The binder covers a patch of the toxin CcdB made mostly of loops, where exposed backbone and a few charged and polar side chains lie among hydrophobic ones. A helix and a strand also contribute to this surface.

The target sequence: MPKFDVYRLQDGGGLVLDCQADLLSDFGTRFVVPLLSCGEAPKPVARLNPIFTIEGRDYVMLPQLAASIPSSELQLKVTSLRDHDLTVGNALDMLISGF

We start from this helical minibinder of 94 residues: SRLRRFRELLAVWDGAIDILIRAVEKLVRERRIVSAEVDRRLREAAEFLAEVEEVAREIERRPIGEIEAAVERLERRYDRLRDALDDLIRRYAS

Backbone model:
């Protein structure tokens, strides 16, 4: 189950970004970060809340809302953000380690 | 739901402003900044976080209309405070 894959959650739960290492796929859960459309998200903080274009719309990554969810909920892959791996990594570092 | 949305906003604001406070405090220590403006903004940020945390604690026990009004006021304060703290970081980090 690849890190950086973006999934649409069922029941209108929105988009989540898989931030868990590929080698840690046997746990039955994934560490995910929500992606909210720019119209729904609060003003982003630089580096903490990067913006990505997905399916022609802009989404804000919100590490502040990170969660561990069952892998079975990650069924509808939309895209991958692997080309943005450094930006995603910097946002997670910002959350965990601070400035 | 509206209640879930409010919880998400409060969590995002709490984390964002906390990180910005830490960034400003780091600059104050490293650059030995003495500024009434910086002191005022840090106090405003601390007061903002205290209210966000209070609303989050009360969200399940208060009428949703009171929570919504508080969230709307906090949203405007967040916008101004985030911009102000970001401006301080930009000015003193160079």
């Amino acid at each position: 189950m690849p890190k950086f894959d973006v999934y649409r959650l069922q029941d209108g739960g929105g988009l989540v970004l898989d931030c868990q290492a590929d080698l840690l796929s046997d746990f039955g859960t994934r560490f995910v970060v929500p992606l909210l459309s720019c119209g729904e998200a609060p003003k982003p903080v630089a580096r903490l809340n990067p913006i990505f274009t997905i399916e022609g719309r802009d989404y804000v990554m919100l590490p502040q809302l990170a969660a561990s969810i069952p892998s079975s909920e990650l069924q509808l892959k939309v895209t991958s953000l692997r080309d943005h791996d450094l930006t995603v990594g910097n946002a997670l570092d910002m959350l965990i380690s601070g400035f | 739901s509206r209640l879930r949305r409010f919880r998400e906003l409060l969590a995002v604001w709490d984390g964002a402003i906390d990180i910005l406070i830490r960034a400003v405090e780091k600059l104050v220590r490293e650059r030995r900044i003495v500024s009434a403006e910086v002191d005022r903004r840090l106090r405003e940020a601390a007061e903002f976080l205290a209210e966000v945390e209070e609303v989050a604690r009360e969200i399940e026990r208060r009428p949703i209309g009171e929570i919504e009004a508080a969230v709307e006021r906090l949203e405007r304060r967040y916008d101004r405070l985030r911009d102000a703290l970001d401006d301080l970081i930009r000015r003193y980090a160079s």

The binder faces the target with its first and third helices. All structures and binding effects here are model predictions, and experiments might show something different.

## Round 1: Arg90Glu

We begin by reversing a charge on the binder's third helix, where Arg90 has no stable contact with the target. Computed binding is essentially unchanged. Glutamate finds no partner either, which probably explains the indifference, and the starting design remains the running best.

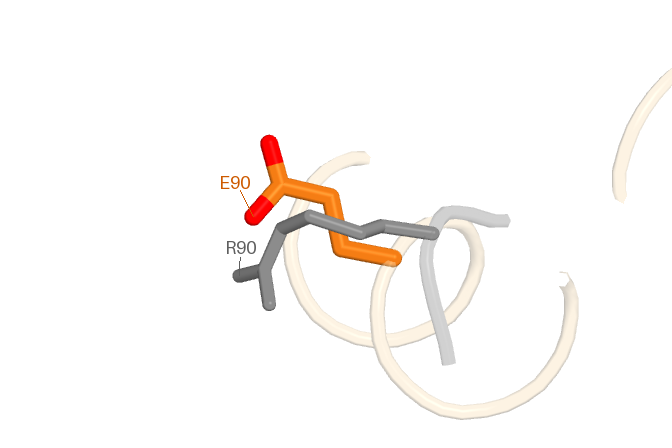
Arg90Glu, with the old side chain in gray and the new in orange; target residues, blue in other close-ups, are too distant to appear. Dashes in these pictures mark polar contacts in a single prediction; the text counts only contacts that most of the models share.

## Round 2: Glu8His

On the first helix, Glu8 rests against the target's Leu65. Substituting histidine is predicted to impair binding. The variant has no reliable bound arrangement, so we can only suspect that the ring suits this spot less well than a flexible, acidic chain. Glu8 stays.

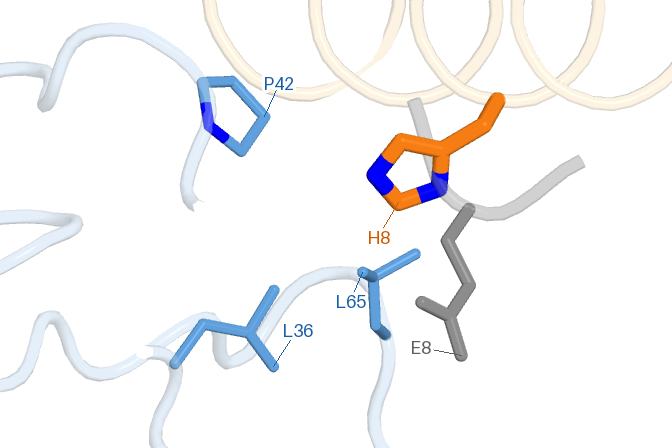
Glu8His beside the target's Leu36, Pro42 and Leu65.

## Round 3: Tyr78Asp

Tyr78, on the third helix, lies against the target's Lys43 and hydrogen-bonds to its backbone. With aspartate here, computed binding goes down, and the binder's placement becomes uncertain. Although an acid can attract lysine, aspartate is probably too short to replace tyrosine's packing and hydrogen bond. We keep tyrosine.

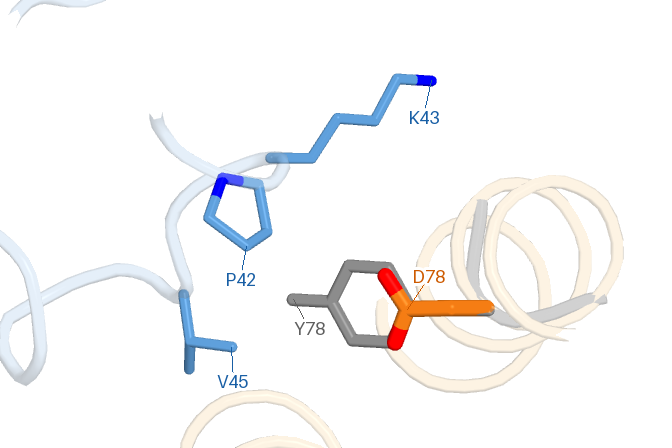
Tyr78Asp overlaid on the earlier design's pose, with target residues Pro42, Lys43 and Val45.

## Round 4: Asp83Trp

Further along that helix, Asp83 forms a salt bridge with the same lysine. Tryptophan in its place is expected to reduce affinity, and no convincing complex emerges. The likely cost is the lost charge pairing, perhaps compounded by the ring's bulk. Asp83 is retained.

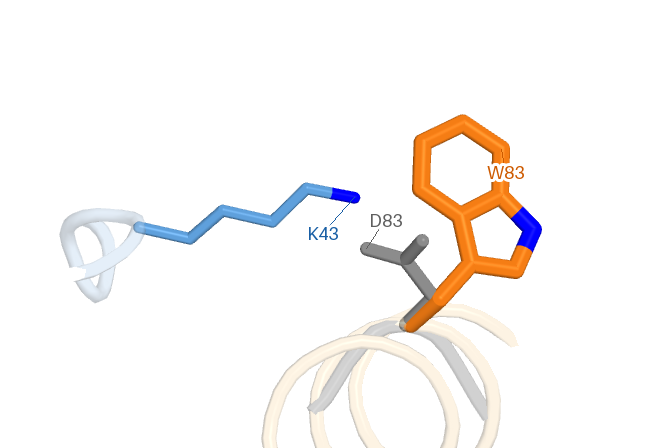
Asp83Trp superimposed on the earlier pose, near the target's Lys43.

## Round 5: Leu20Lys

Leu20, on the first helix, makes a hydrophobic contact with the target's Val45. When it becomes lysine, computed binding goes down. The binder cannot be placed with confidence, but a charged group would plausibly be costly against this nonpolar surface. The running best stands.

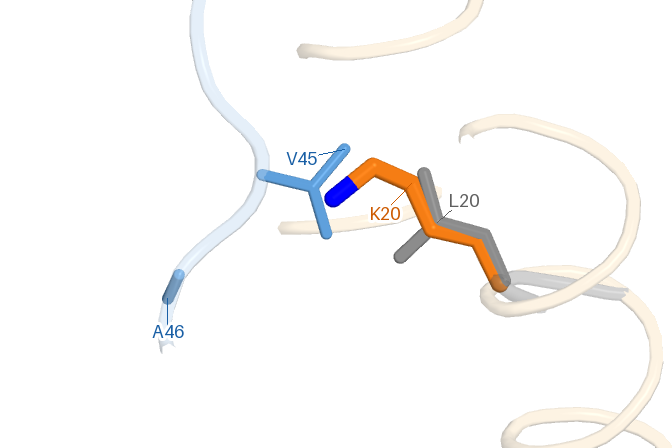
Leu20Lys laid onto the earlier pose, with the target's Val45 and Ala46.

## Round 6: Asp79Glu

Asp79, on the third helix, sits against the target's Lys43, and glutamate keeps its charge while adding a methylene. The substitution is predicted to impair binding and leaves the docking unresolved. Charge alone seems insufficient here, and side-chain length may matter too. We stay with aspartate.

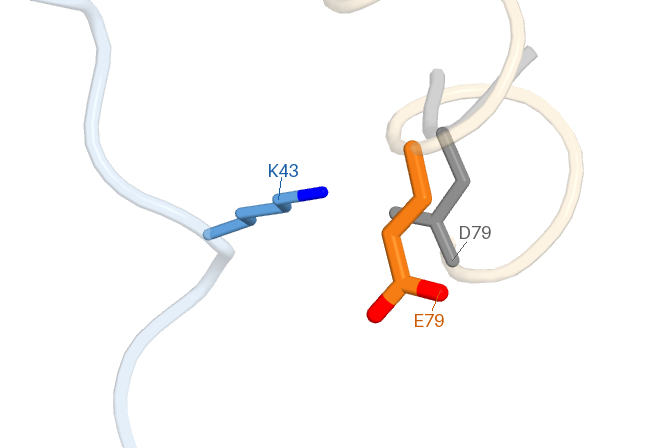
Asp79Glu next to the target's Lys43.

## Round 7: Leu20Gly

We return to the binder's Leu20, now removing the side chain that meets the target's Val45. Glycine is expected to reduce affinity, and it yields no dependable pose. Lost hydrophobic contact is a likely cause, and glycine may also loosen the helix. Leucine remains.

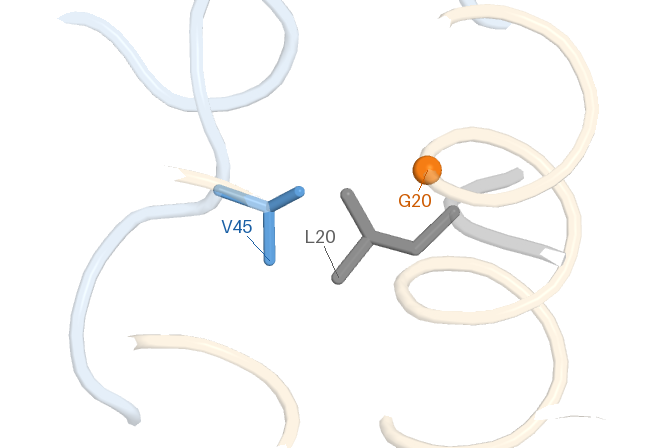
Leu20Gly opposite the target's Val45.

## Round 8: Ala11Gln

Ala11, on the first helix, only grazes the target's Gln64 and Leu65. With glutamine, computed binding goes up. The longer side chain settles against both residues and hydrogen-bonds to the backbone of Gln64, apparently spanning a gap that alanine cannot. This variant becomes the running best.

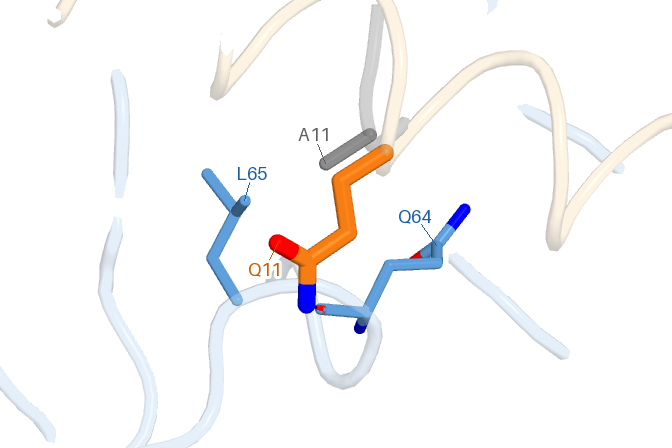
Ala11Gln with the target's Gln64 and Leu65.

## Round 9: Val12Ala

Next door, the binder's Val12 touches the target's Pro42, Leu62, Gln64 and Leu65, while its backbone hydrogen-bonds to Gln64. Trimming it to alanine is predicted to improve binding.

Alanine keeps the hydrogen bond and still meets Pro42 and Leu65. Elsewhere, the binder's Ile19 reaches the target's Leu95, and its Tyr78 reaches Pro42, although its Arg82 comes close to the target's similarly charged Lys43. A smaller, helix-friendly residue may let the whole binder seat better. We carry Ala12 forward with Gln11.

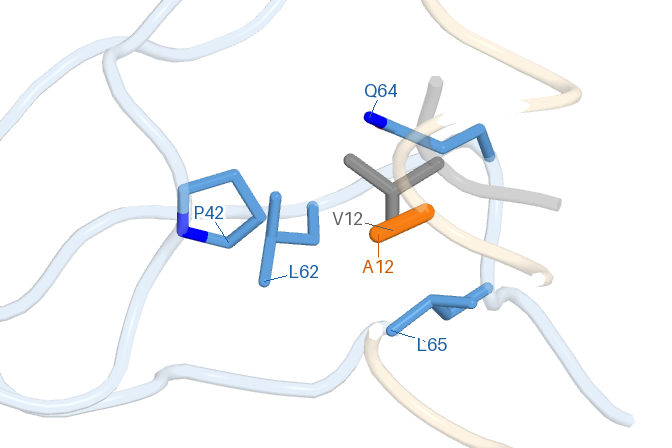
Val12Ala among target residues Pro42, Leu62, Gln64 and Leu65.

## Round 10: Leu20Ala

On this new background, we shorten the binder's Leu20, the partner of the target's Val45, to alanine. Computed binding goes down sharply, with no trustworthy pose, so leucine stays. Alanine favors helices, which makes helix loosening a poor explanation. Taken with lysine and glycine, it suggests a need for a sizeable hydrophobic side chain.

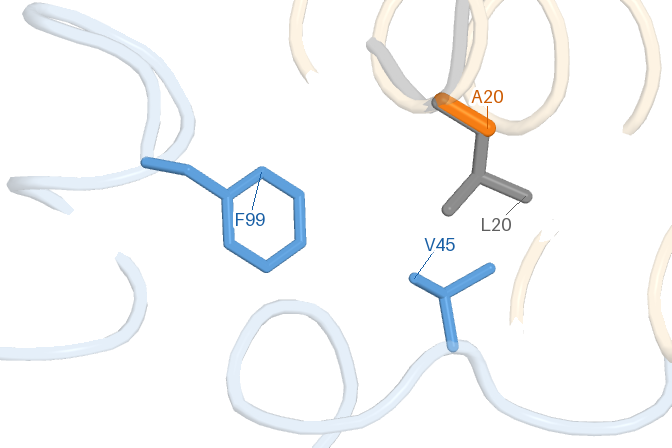
Leu20Ala overlaid on the earlier pose, with the target's Val45 and Phe99.

## Round 11: Asp86Gly

Asp86, on the third helix, just brushes the target's Ala46. Glycine here is expected to reduce affinity greatly, and the binder loses any well-defined placement. So faint a contact does not explain the loss, though glycine may destabilize the helix. We retain aspartate.

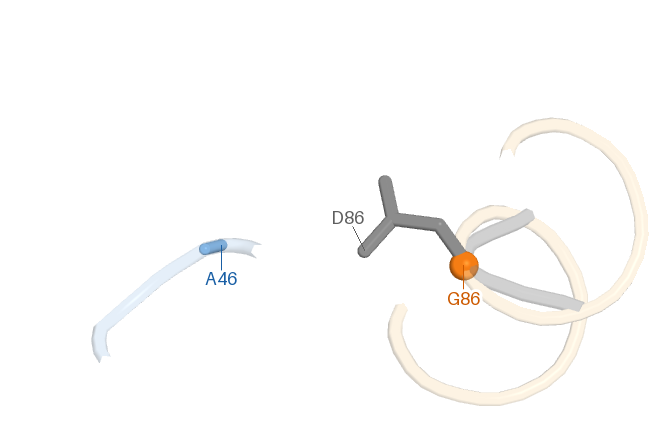
Asp86Gly superimposed on the earlier pose, beside the target's Ala46.

## Round 12: Ile19Leu

Ile19, on the first helix, nestles against the target's Leu48 and Leu95. Its isomer leucine is predicted to impair binding. The new side chain still meets Leu48 but trades Leu95 for Met94, suggesting that branching matters on this hydrophobic patch. Isoleucine keeps its place.

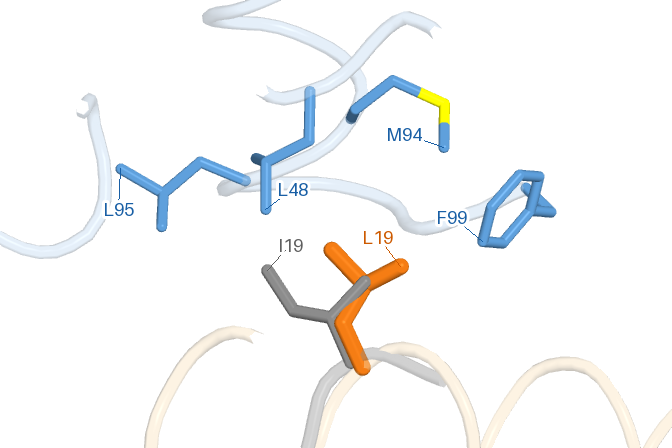
Ile19Leu with target residues Leu48, Met94, Leu95 and Phe99.

## Round 13: Arg82Val

Arg82, on the third helix, lies against the target's Lys43 and Val45 and hydrogen-bonds to the backbone of Pro44, with its positive charge near the lysine's. Replacing it with valine is expected to enhance affinity. Valine gives up the hydrogen bond but preserves the packing, and relief from charge repulsion probably outweighs the loss. Val82 joins the running best.

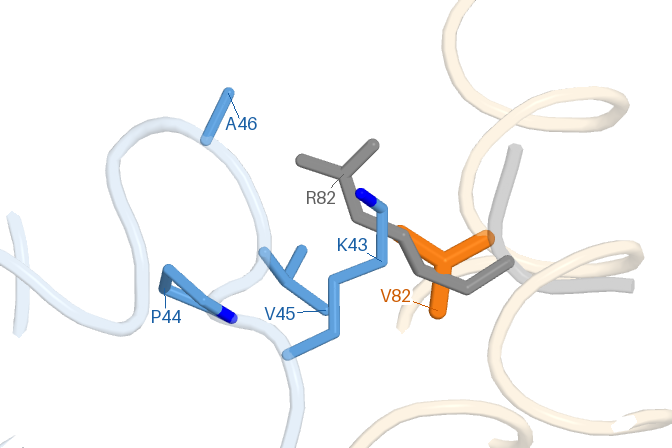
Arg82Val alongside the target's Lys43, Pro44, Val45 and Ala46.

## Round 14: Arg5Met

Early in the first helix, Arg5 leans on the target's Glu40 and hydrogen-bonds to its backbone. With methionine, computed binding goes down. The new side chain makes no lasting contact, perhaps because it cannot donate a hydrogen bond. Arginine stays.

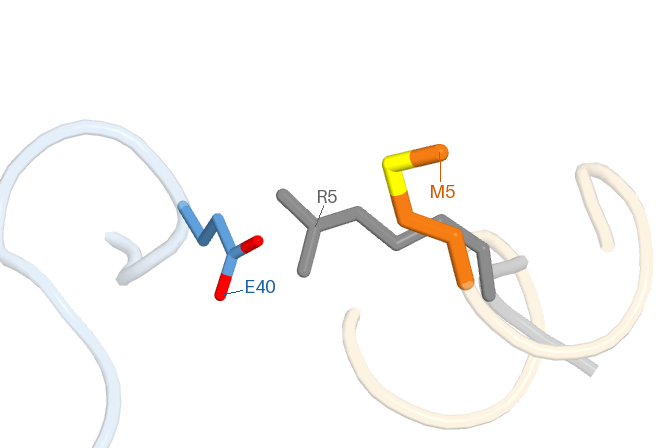
Arg5Met near the target's Glu40.

## Round 15: Arg90Glu

The binder's Arg90 still has no steady partner on the target, and we repeat its charge reversal on the current running best. Predicted binding holds about level. Glutamate again stays unengaged, as we might expect outside the interface, and the substitution is not kept.

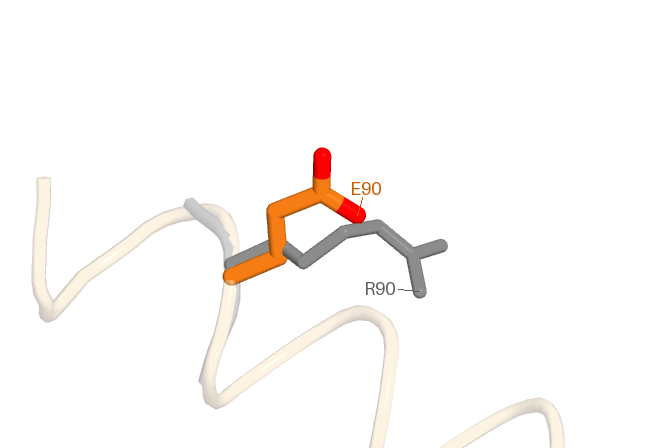
Arg90Glu, with no target residue near enough to show.

## Round 16: Arg5Tyr

Now tyrosine replaces the binder's Arg5, which touches the target's Glu40 and bonds to its backbone. Expected affinity is about the same. Tyrosine reproduces both the packing and the hydrogen bond, and the binder's Glu8 picks up contact with the target's Leu65. Set beside methionine, this suggests that a hydrogen-bond donor matters more than positive charge. The running best keeps arginine.

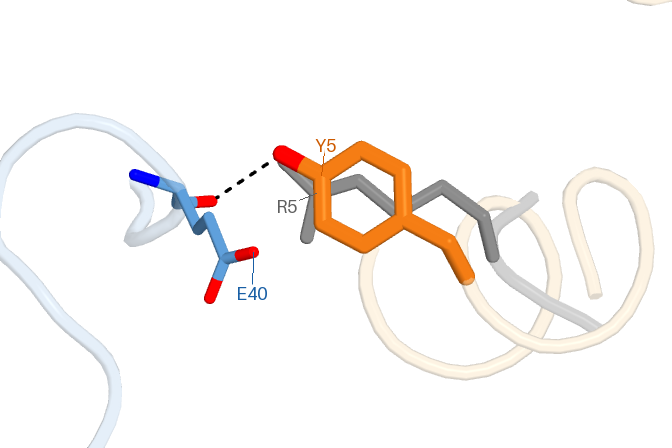
Arg5Tyr beside the target's Glu40.

## Round 17: Gly15Gln

Gly15, on the first helix, scarcely reaches the target's Gln64. Introducing glutamine is predicted to impair binding. Yet it lies against Gln64, and the binder gains other contacts: Gln11 bonds to that residue's backbone, Ala12 touches it, and Ile19 meets the target's Phe99. These gains do not account for the outcome, though crowding or burial of polar groups might. We keep glycine.

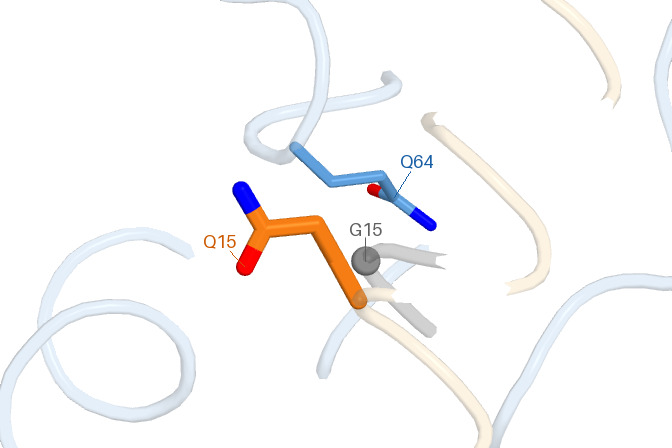
Gly15Gln facing the target's Gln64.

## Round 18: Trp13Ile

Trp13, on the first helix, rests on the target's Pro42. Changing it to isoleucine leaves computed binding roughly where it was. Isoleucine also meets Pro42, as the binder's Ala12 now does, while Arg5 loses its hold on the target's Glu40. These shifts may offset each other, and the running best retains tryptophan.

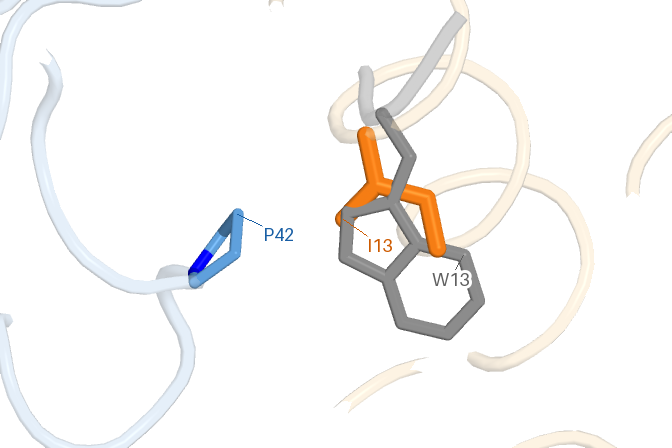
Trp13Ile against the target's Pro42.

## What this target wants

The best design overall combines Ala11Gln, Val12Ala and Arg82Val, and it is predicted to bind far better than the start, in a confidently modelled complex.

Its sequence: SRLRRFRELLQAWDGAIDILIRAVEKLVRERRIVSAEVDRRLREAAEFLAEVEEVAREIERRPIGEIEAAVERLERRYDRLVDALDDLIRRYAS

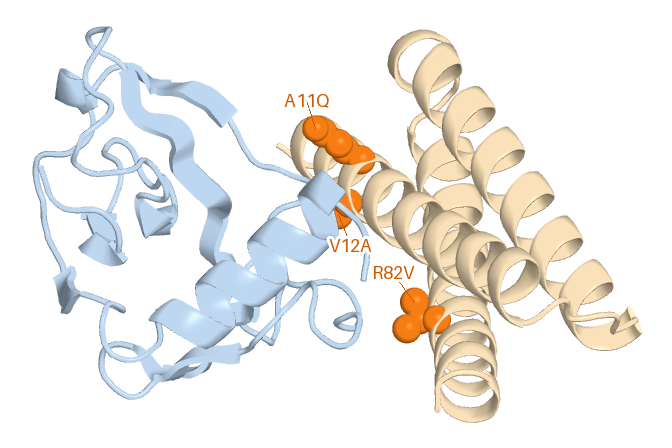
The final complex, with the target pale blue, the binder pale orange and the side chains from Ala11Gln, Val12Ala and Arg82Val as orange spheres.

On the first helix, the predictions favor well-fitted hydrophobic side chains: Leu20 against the target's Val45, and Ile19 against its Leu48, Met94 and Leu95. The binder's Leu9 and Trp13 cover the target's Pro42, with isoleucine tolerated at position 13. Near the target's Gln64 and Leu65, they favor small residues at binder positions 12 and 15 and glutamine at 11, although that glutamine's contacts do not persist in the final model. Position 8 does better with glutamate than histidine, and position 5 seems to prefer a long hydrogen-bond donor.

On the third helix, the predictions favor surrounding the target's Lys43 with tyrosine at 78, aspartates at 79 and 83, and an uncharged valine at 82. They argue against putting positive charge beside that lysine, shrinking or charging binder position 20, and placing glycine at 86. Even conservative substitutions at 19 and 79 lower computed binding, so this surface appears to select for shape as well as chemistry.